# A nanobody against a cyanobacterial DUF5666 protein

The target, a DUF5666 domain-containing protein from Cyanobacteriota, or possibly one domain of it: MRLNPTRFLFLGVVILASIPAFAQNQGNSFSGRVQRVWEDGFRLNTSGRSITVDTYDICGDNTTRHISAGDQVTVIGEFDGGEFDASSVTKANGTNVCQ

The starting nanobody (VHH): QVQLQESGGGLVQAGGSLRLSCAASGSVTSSNTMGWYRQAPGKQREFVAISNGANIYYAGSVKGRFTISRDNAKNTVYLQMNSLEPEDTAVYYCNVLTPSNNYWGQGTQVTVSA

Co-folded model of the target and the binder:
Amino acid sequence: MRLNPTRFLFLGVVILASIPAFAQNQGNSFSGRVQRVWEDGFRLNTSGRSITVDTYDICGDNTTRHISAGDQVTVIGEFDGGEFDASSVTKANGTNVCQ
Amino acid sequence: QVQLQESGGGLVQAGGSLRLSCAASGSVTSSNTMGWYRQAPGKQREFVAISNGANIYYAGSVKGRFTISRDNAKNTVYLQMNSLEPEDTAVYYCNVLTPSNNYWGQGTQVTVSA
């Protein structure tokens, strides 16, 4: 018996906990001040950078009826093609935009 | 003006728990959105949880493990972090969003060792 049983003990540790579906949504929110608004999106200043937020899924073409430049908002969503596709926009007073 | 002071960070082994607190002073009401964000080394700041009184939202990666709660009498928001994983290692920032400004705390370090 030259094989050390302990050199195979790592086989029992190979199975990592499965990545829960929720881990795939990391980094999905920004807070900041709205700069420019157009029919299906707005530009958001957040923590020293700006991002383009696509609001079509929640507001359609009516974003300008609900969001104005200067508004403080929190957006929830995910990046697609260099834009942040919002699934939720909340104003600082707690109001959900377009939902 | 609003000032934020986070506390409760530290070193914990995987599977452990921590409770973060953020005390807000100044002009804060129960309708202001308060929340937690985090930033790991070399990564961008990311959302963890928010509460605006009636609505609570979690990042998918922490839902079911983390619980945000709020004590409006003390203007304090809490983050109960259970089942901590090494990937939760970050500086955790308190955030208060008001109509006039977006306020951030200085952060508290959370380190989760394997």

The site comprised target strand residues N28–G32, R49, Q72–T74, I76, S88, T90 and K91, with loop residues Q24–G27, S47, A92–G94 and N96. Numbering is sequential along each chain, not by an antibody scheme. All structures and outcomes came from comparing computed models, and none was measured.

## CDR1 and its neighbours around target A92

The first candidate was S31N/N101G. Binder S31, in CDR1, grazed target A92–G94, and N101, in CDR3, grazed target R33 and Q72. The change seemed to help predicted binding, and both replacements were kept. The nanobody shifted, packing its N52 against target T90 and losing the hydrogen bond from its S100 to the target R33 backbone. Neither new residue made more than light contact, so the repositioning may have mattered most, and neither could be credited alone.

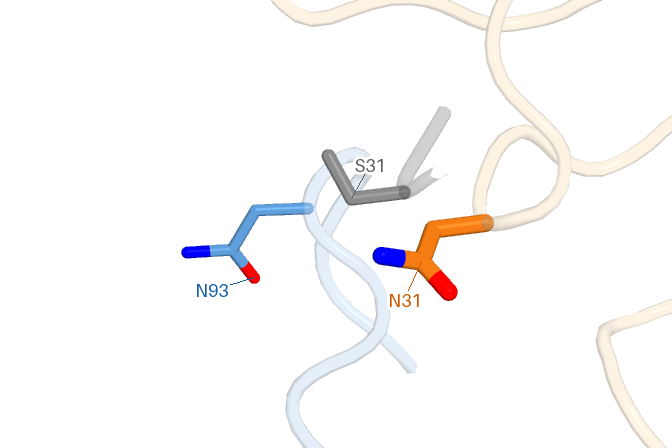
S31N beside target N93, with the old side chain gray, the new one orange and target residues blue. These views use one predicted model apiece and draw its polar contacts as dashes; the text goes by what most predictions agree on, which may be fewer bonds.

G53V added a side chain at a CDR2 position with no steady target contact. Affinity was predicted to stay put, and glycine remained. The valine brushed target G94, while binder N52 lost its packing on target T90.

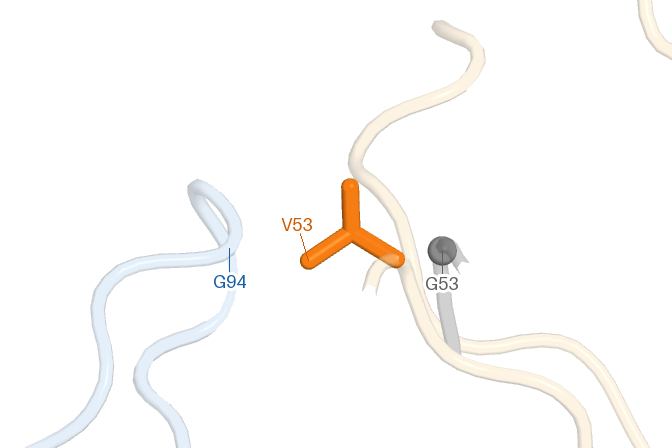
G53V beside target G94.

T33P replaced a CDR1 threonine that only skimmed target T74. This mutant was expected to bind more avidly than the best design so far, and it was carried forward. The proline packed against target T74 and A92. Its nonpolar ring plausibly suited their methyl groups, and its restricted backbone may have steadied the loop.

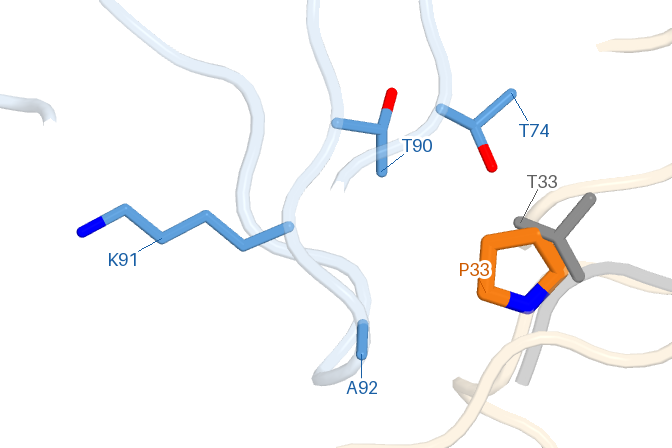
T33P with target T74, T90, K91 and A92.

In N32L/Y57T, the CDR1 asparagine had hydrogen-bonded to the target A92 backbone, and the CDR2 tyrosine had packed on target N25 and I76. The change appeared to hurt modelled binding badly and was dropped. No reliable binding mode emerged. Leucine cannot make that side-chain hydrogen bond, and threonine lacks the ring's reach, so either loss could have been responsible.

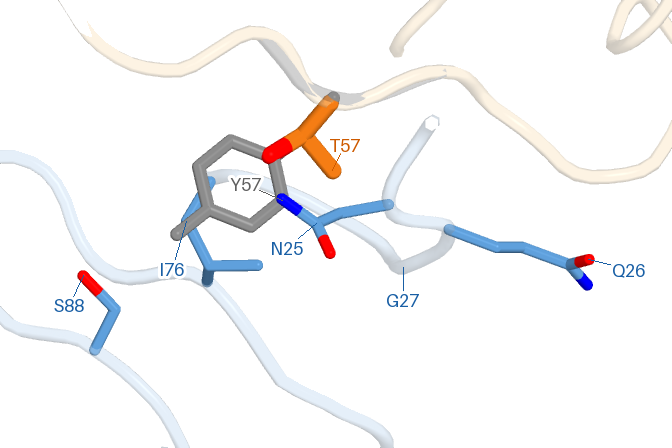
Y57T, overlaid on the earlier design's pose, with target N25, Q26, G27, I76 and S88.

## The central strands and their rim

N95H altered a residue at the base of CDR3 that lightly touched target S31. Computed affinity held roughly level, so asparagine stayed. Histidine made the same light contact. Binder I50 gained packing on target T74, perhaps offsetting lost hydrogen bonds from binder K63 to the target Q24 backbone and from binder W104 to target S47.

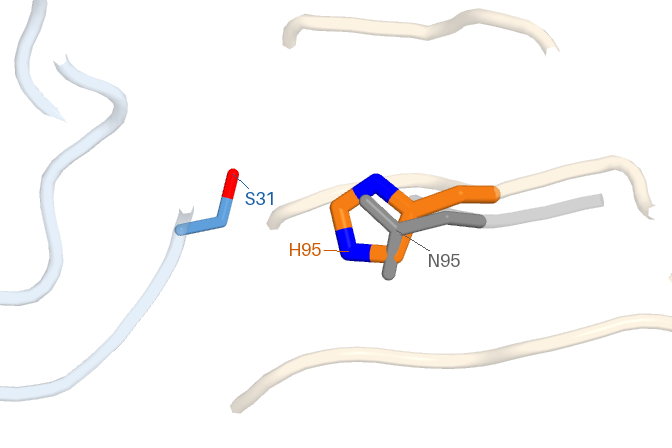
N95H beside target S31.

G53V was then tried with P33 present, the glycine still lacking a steady partner. The mutant was predicted to bind much as the best design so far did, and was not kept. Valine now packed on target G94, but that contact apparently added little.

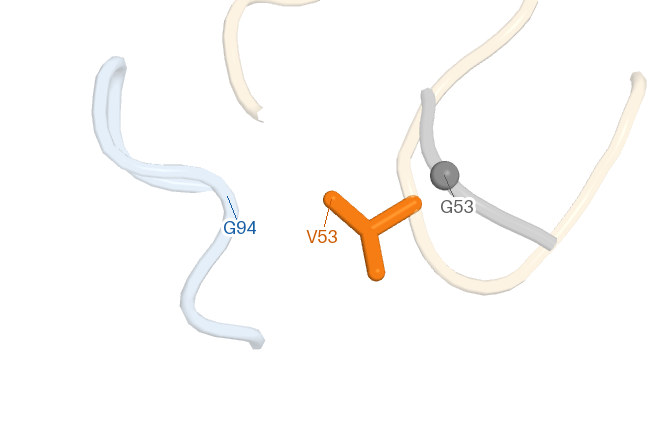
G53V beside target G94.

P33M/T98S replaced the proline lying on target T74 and A92, along with a CDR3 threonine that grazed target Q72 and A92. The change seemed to hurt predicted binding and was discarded. Methionine packed on target T74 but not A92, while serine kept the light contacts. Binder N52 lost its packing on target T90, although binder Y37 gained a hydrogen bond to the target S29 backbone and W104 packed on target S47. Losing the rigid ring was a plausible cause, but the pair did not isolate it.

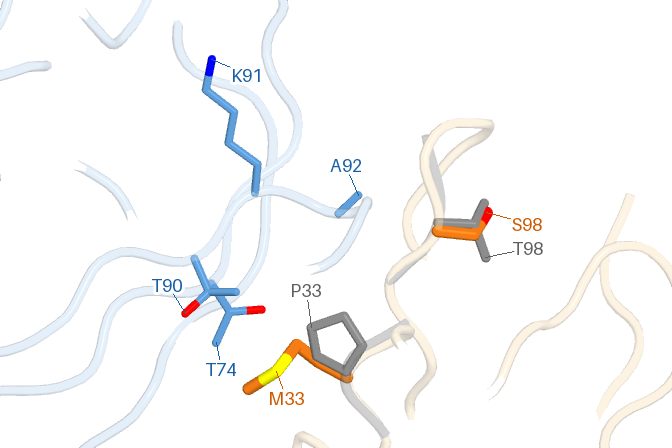
P33M/T98S with target T74, T90, K91 and A92.

P33L/L97H combined another replacement of that proline with one at the CDR3 leucine, which packed across target S31, Q72, V73, T74 and A92. Predicted affinity fell steeply, and both were dropped. The complex could not be modelled with confidence. A polar imidazole may have fitted poorly where leucine had packed, though the missing proline could equally have been to blame.

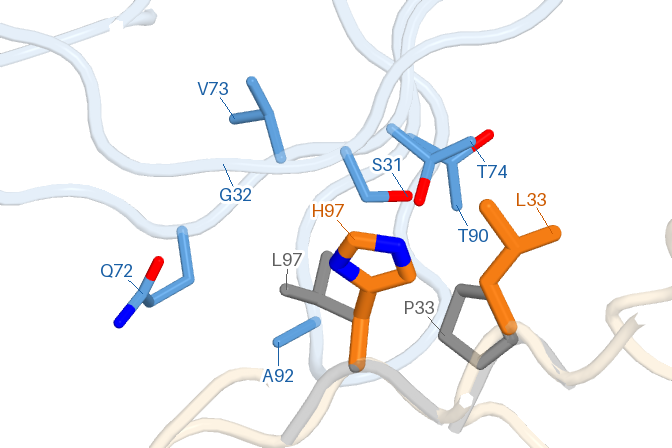
P33L/L97H, overlaid on the earlier design's pose, with target S31, G32, Q72, V73, T74, T90 and A92.

## The outer reaches of CDR2 and CDR3

In T98I/P99S, the threonine had grazed target Q72 and A92, and the proline had packed on target A92. The mutant was expected to bind about as well as the best design so far, which stayed in place. Both new residues only brushed target Q72 and A92, suggesting that the packing of P99 was dispensable, at least in this pair.

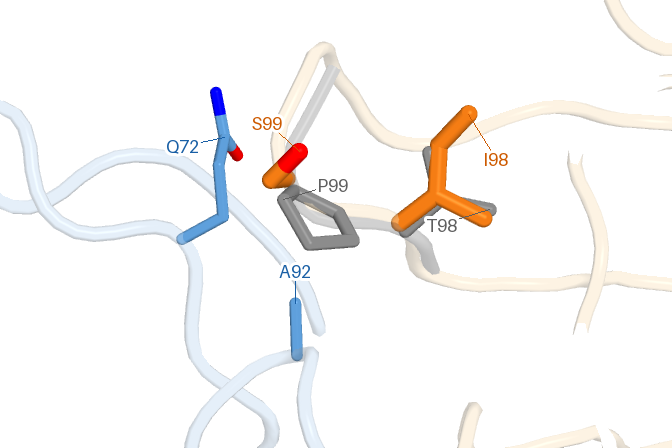
T98I/P99S with target Q72 and A92.

A54Q lengthened a CDR2 residue with no steady target contact. The change seemed to help modelled binding and was carried forward. Glutamine found no steady partner either, so the contacts did not explain the gain.

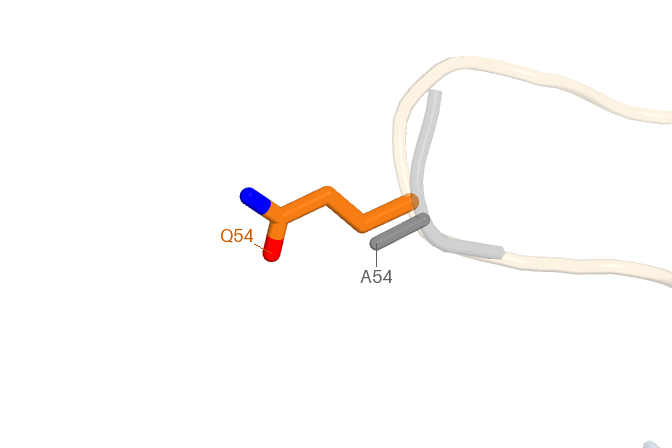
A54Q, with no target residue near enough to draw.

S100N changed a CDR3 serine that skimmed target Q72. Affinity was computed to stay about the same, and serine was retained. Asparagine skimmed the same residue, as might be expected for a polar exchange at the edge of an interface.

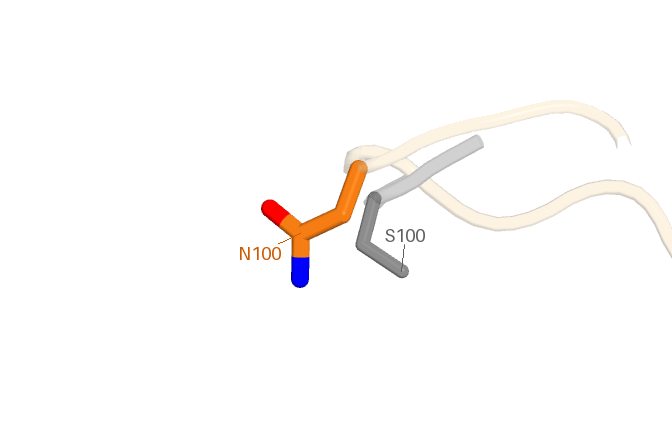
S100N, with no target residue near enough to draw.

## The A92–G94 loop and the S31 strand

P33D put an acid in place of the proline, which at this stage packed on target A92. The mutant was predicted to bind far less avidly than the best design so far and was dropped. No dependable pose was found. Besides giving up the ring, it probably placed a charge against methyl groups that could not compensate for the loss of surrounding water.

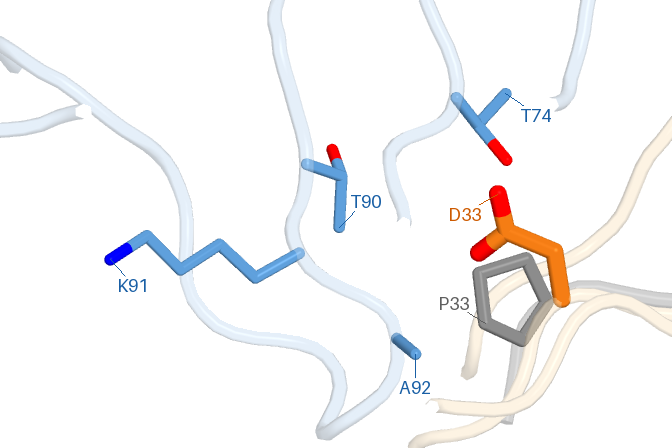
P33D, overlaid on the earlier design's pose, with target T74, T90, K91 and A92.

G53V/N95H brought together replacements at the glycine, still without steady contact, and the asparagine grazing target S31. The change appeared to hurt predicted binding severely and was not kept. Valine packed on target G94, histidine grazed target S31, and binder Q54 reached target N96. However, binder Y57 lost its packing on target N25, and binder Y58 lost its backbone hydrogen bonds to target N25 and G27, which probably mattered more. Each replacement had been neutral alone, but before A54Q, so either the pairing or the new background may have caused the loss.

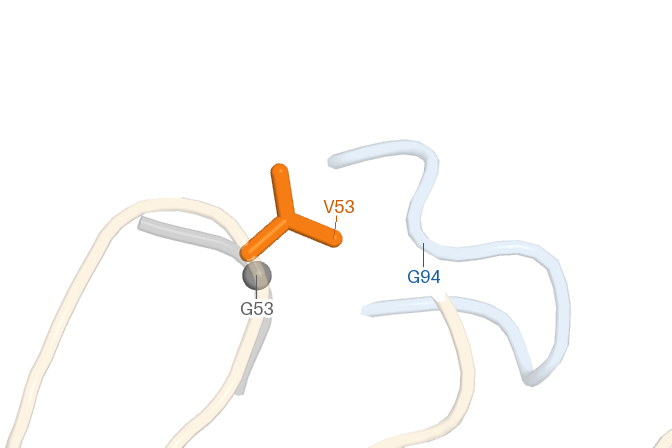
G53V beside target G94.

P33Y put a large aromatic residue where proline met target A92. Expected affinity dropped sharply, so proline stayed. The model gave no trustworthy pose, perhaps because tyrosine was too bulky and lacked proline's backbone restraint.

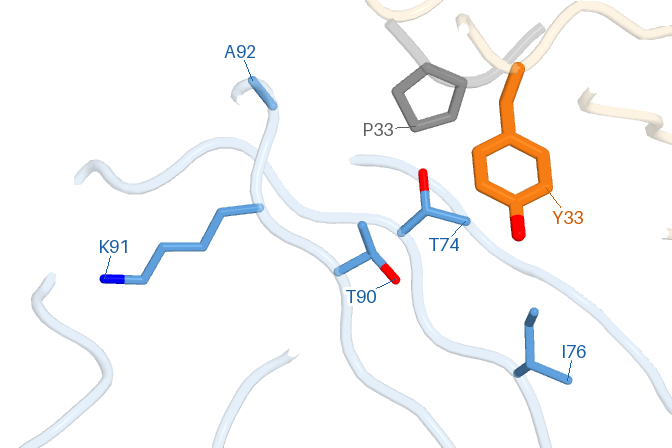
P33Y with target T74, I76, T90, K91 and A92.

In N31K/N95H, binder N31 had shared a backbone hydrogen bond with target G94, and N95 had grazed target S31. The mutant was predicted to bind less avidly than the best design so far and was discarded. Both contacts survived, but binder N102 lost its hydrogen bond to the target S31 backbone. The contacts did not show which replacement was responsible.

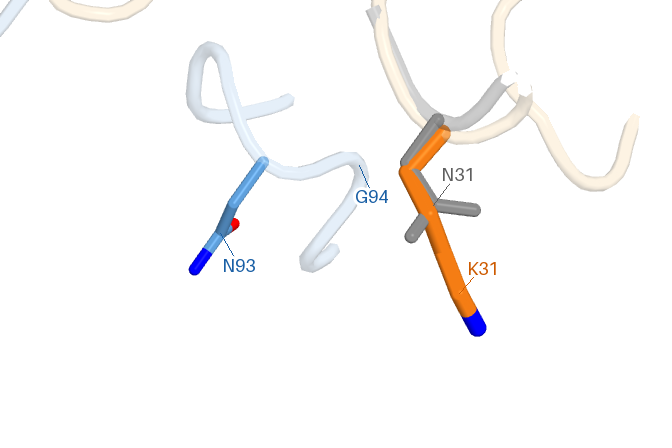
N31K with target N93 and G94.

N102L replaced that CDR3 asparagine, which both packed on target S31 and hydrogen-bonded to its backbone. The change seemed to do little to modelled binding, and asparagine stayed. Leucine kept the packing without the bond, so that bond was probably not essential, and its loss alone was unlikely to explain the previous candidate.

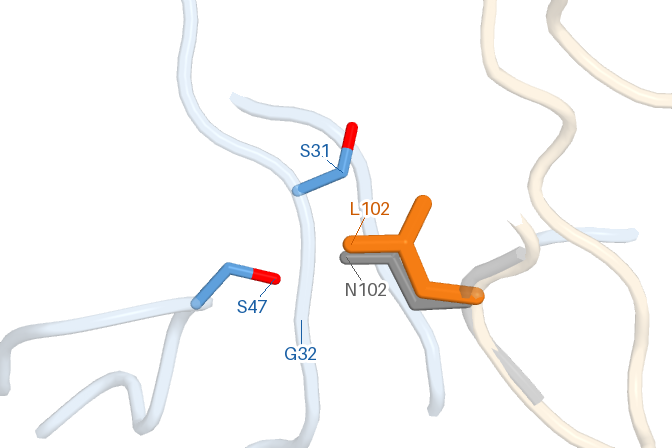
N102L with target S31, G32 and S47.

P33V exchanged the proline on target A92 for a nonpolar residue of similar size. Predicted affinity decreased greatly, and the candidate was dropped. The nanobody shifted, with valine packing on target T90 instead and binder N52 hydrogen-bonding to target N96. Binder F47 lost its packing on target G27, while binder Y57 and Y58 lost their packing and backbone bond, respectively, with target N25. Small size and nonpolar character apparently did not suffice, pointing to proline's ring shape or backbone restraint.

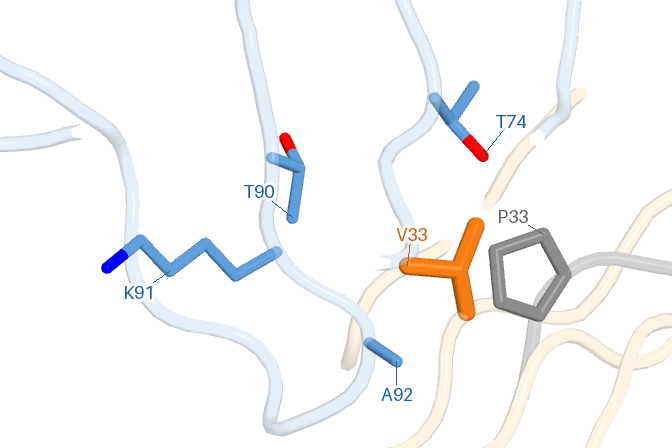
P33V with target T74, T90, K91 and A92.

## The whole interface

The best design overall carried S31N/T33P/A54Q/N101G: QVQLQESGGGLVQAGGSLRLSCAASGSVTSNNPMGWYRQAPGKQREFVAISNGQNIYYAGSVKGRFTISRDNAKNTVYLQMNSLEPEDTAVYYCNVLTPSGNYWGQGTQVTVSA

It was predicted to bind far better than the starting nanobody, with moderate confidence in the modelled interface.

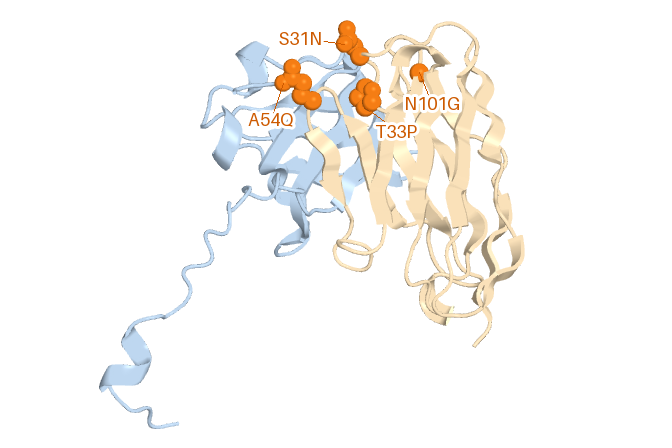
The final complex, with the target pale blue, the binder pale orange and side chains that differ from the start as orange spheres.

The predictions favored a binder gathered around target A92. Proline at binder position 33 was the clearest preference: threonine was poorer, and aspartate, tyrosine and valine far poorer. Beside it, the models favored keeping binder N32 bonded to the target A92 backbone and a nonpolar L97 across target Q72–T74 and A92, although both were only changed in pairs.

They also favored preserving the hold on target Q24–S29, through the aromatic binder residues F47, Y57 and Y58, including the backbone bonds from Y58. Polar binder residues Q44, N52, K63 and W104 added hydrogen bonds to target R49, T90, Q24 and S47, respectively, but were never varied.

Binder N31 with G101, and Q54, were favored for reasons the contacts left unclear, while positions 98–100 and 102 tolerated some change without gain. The predictions argued against giving up P33, trading the hold on target N25–G27 for contacts at the rim, or assuming that individually neutral replacements would stay neutral when combined.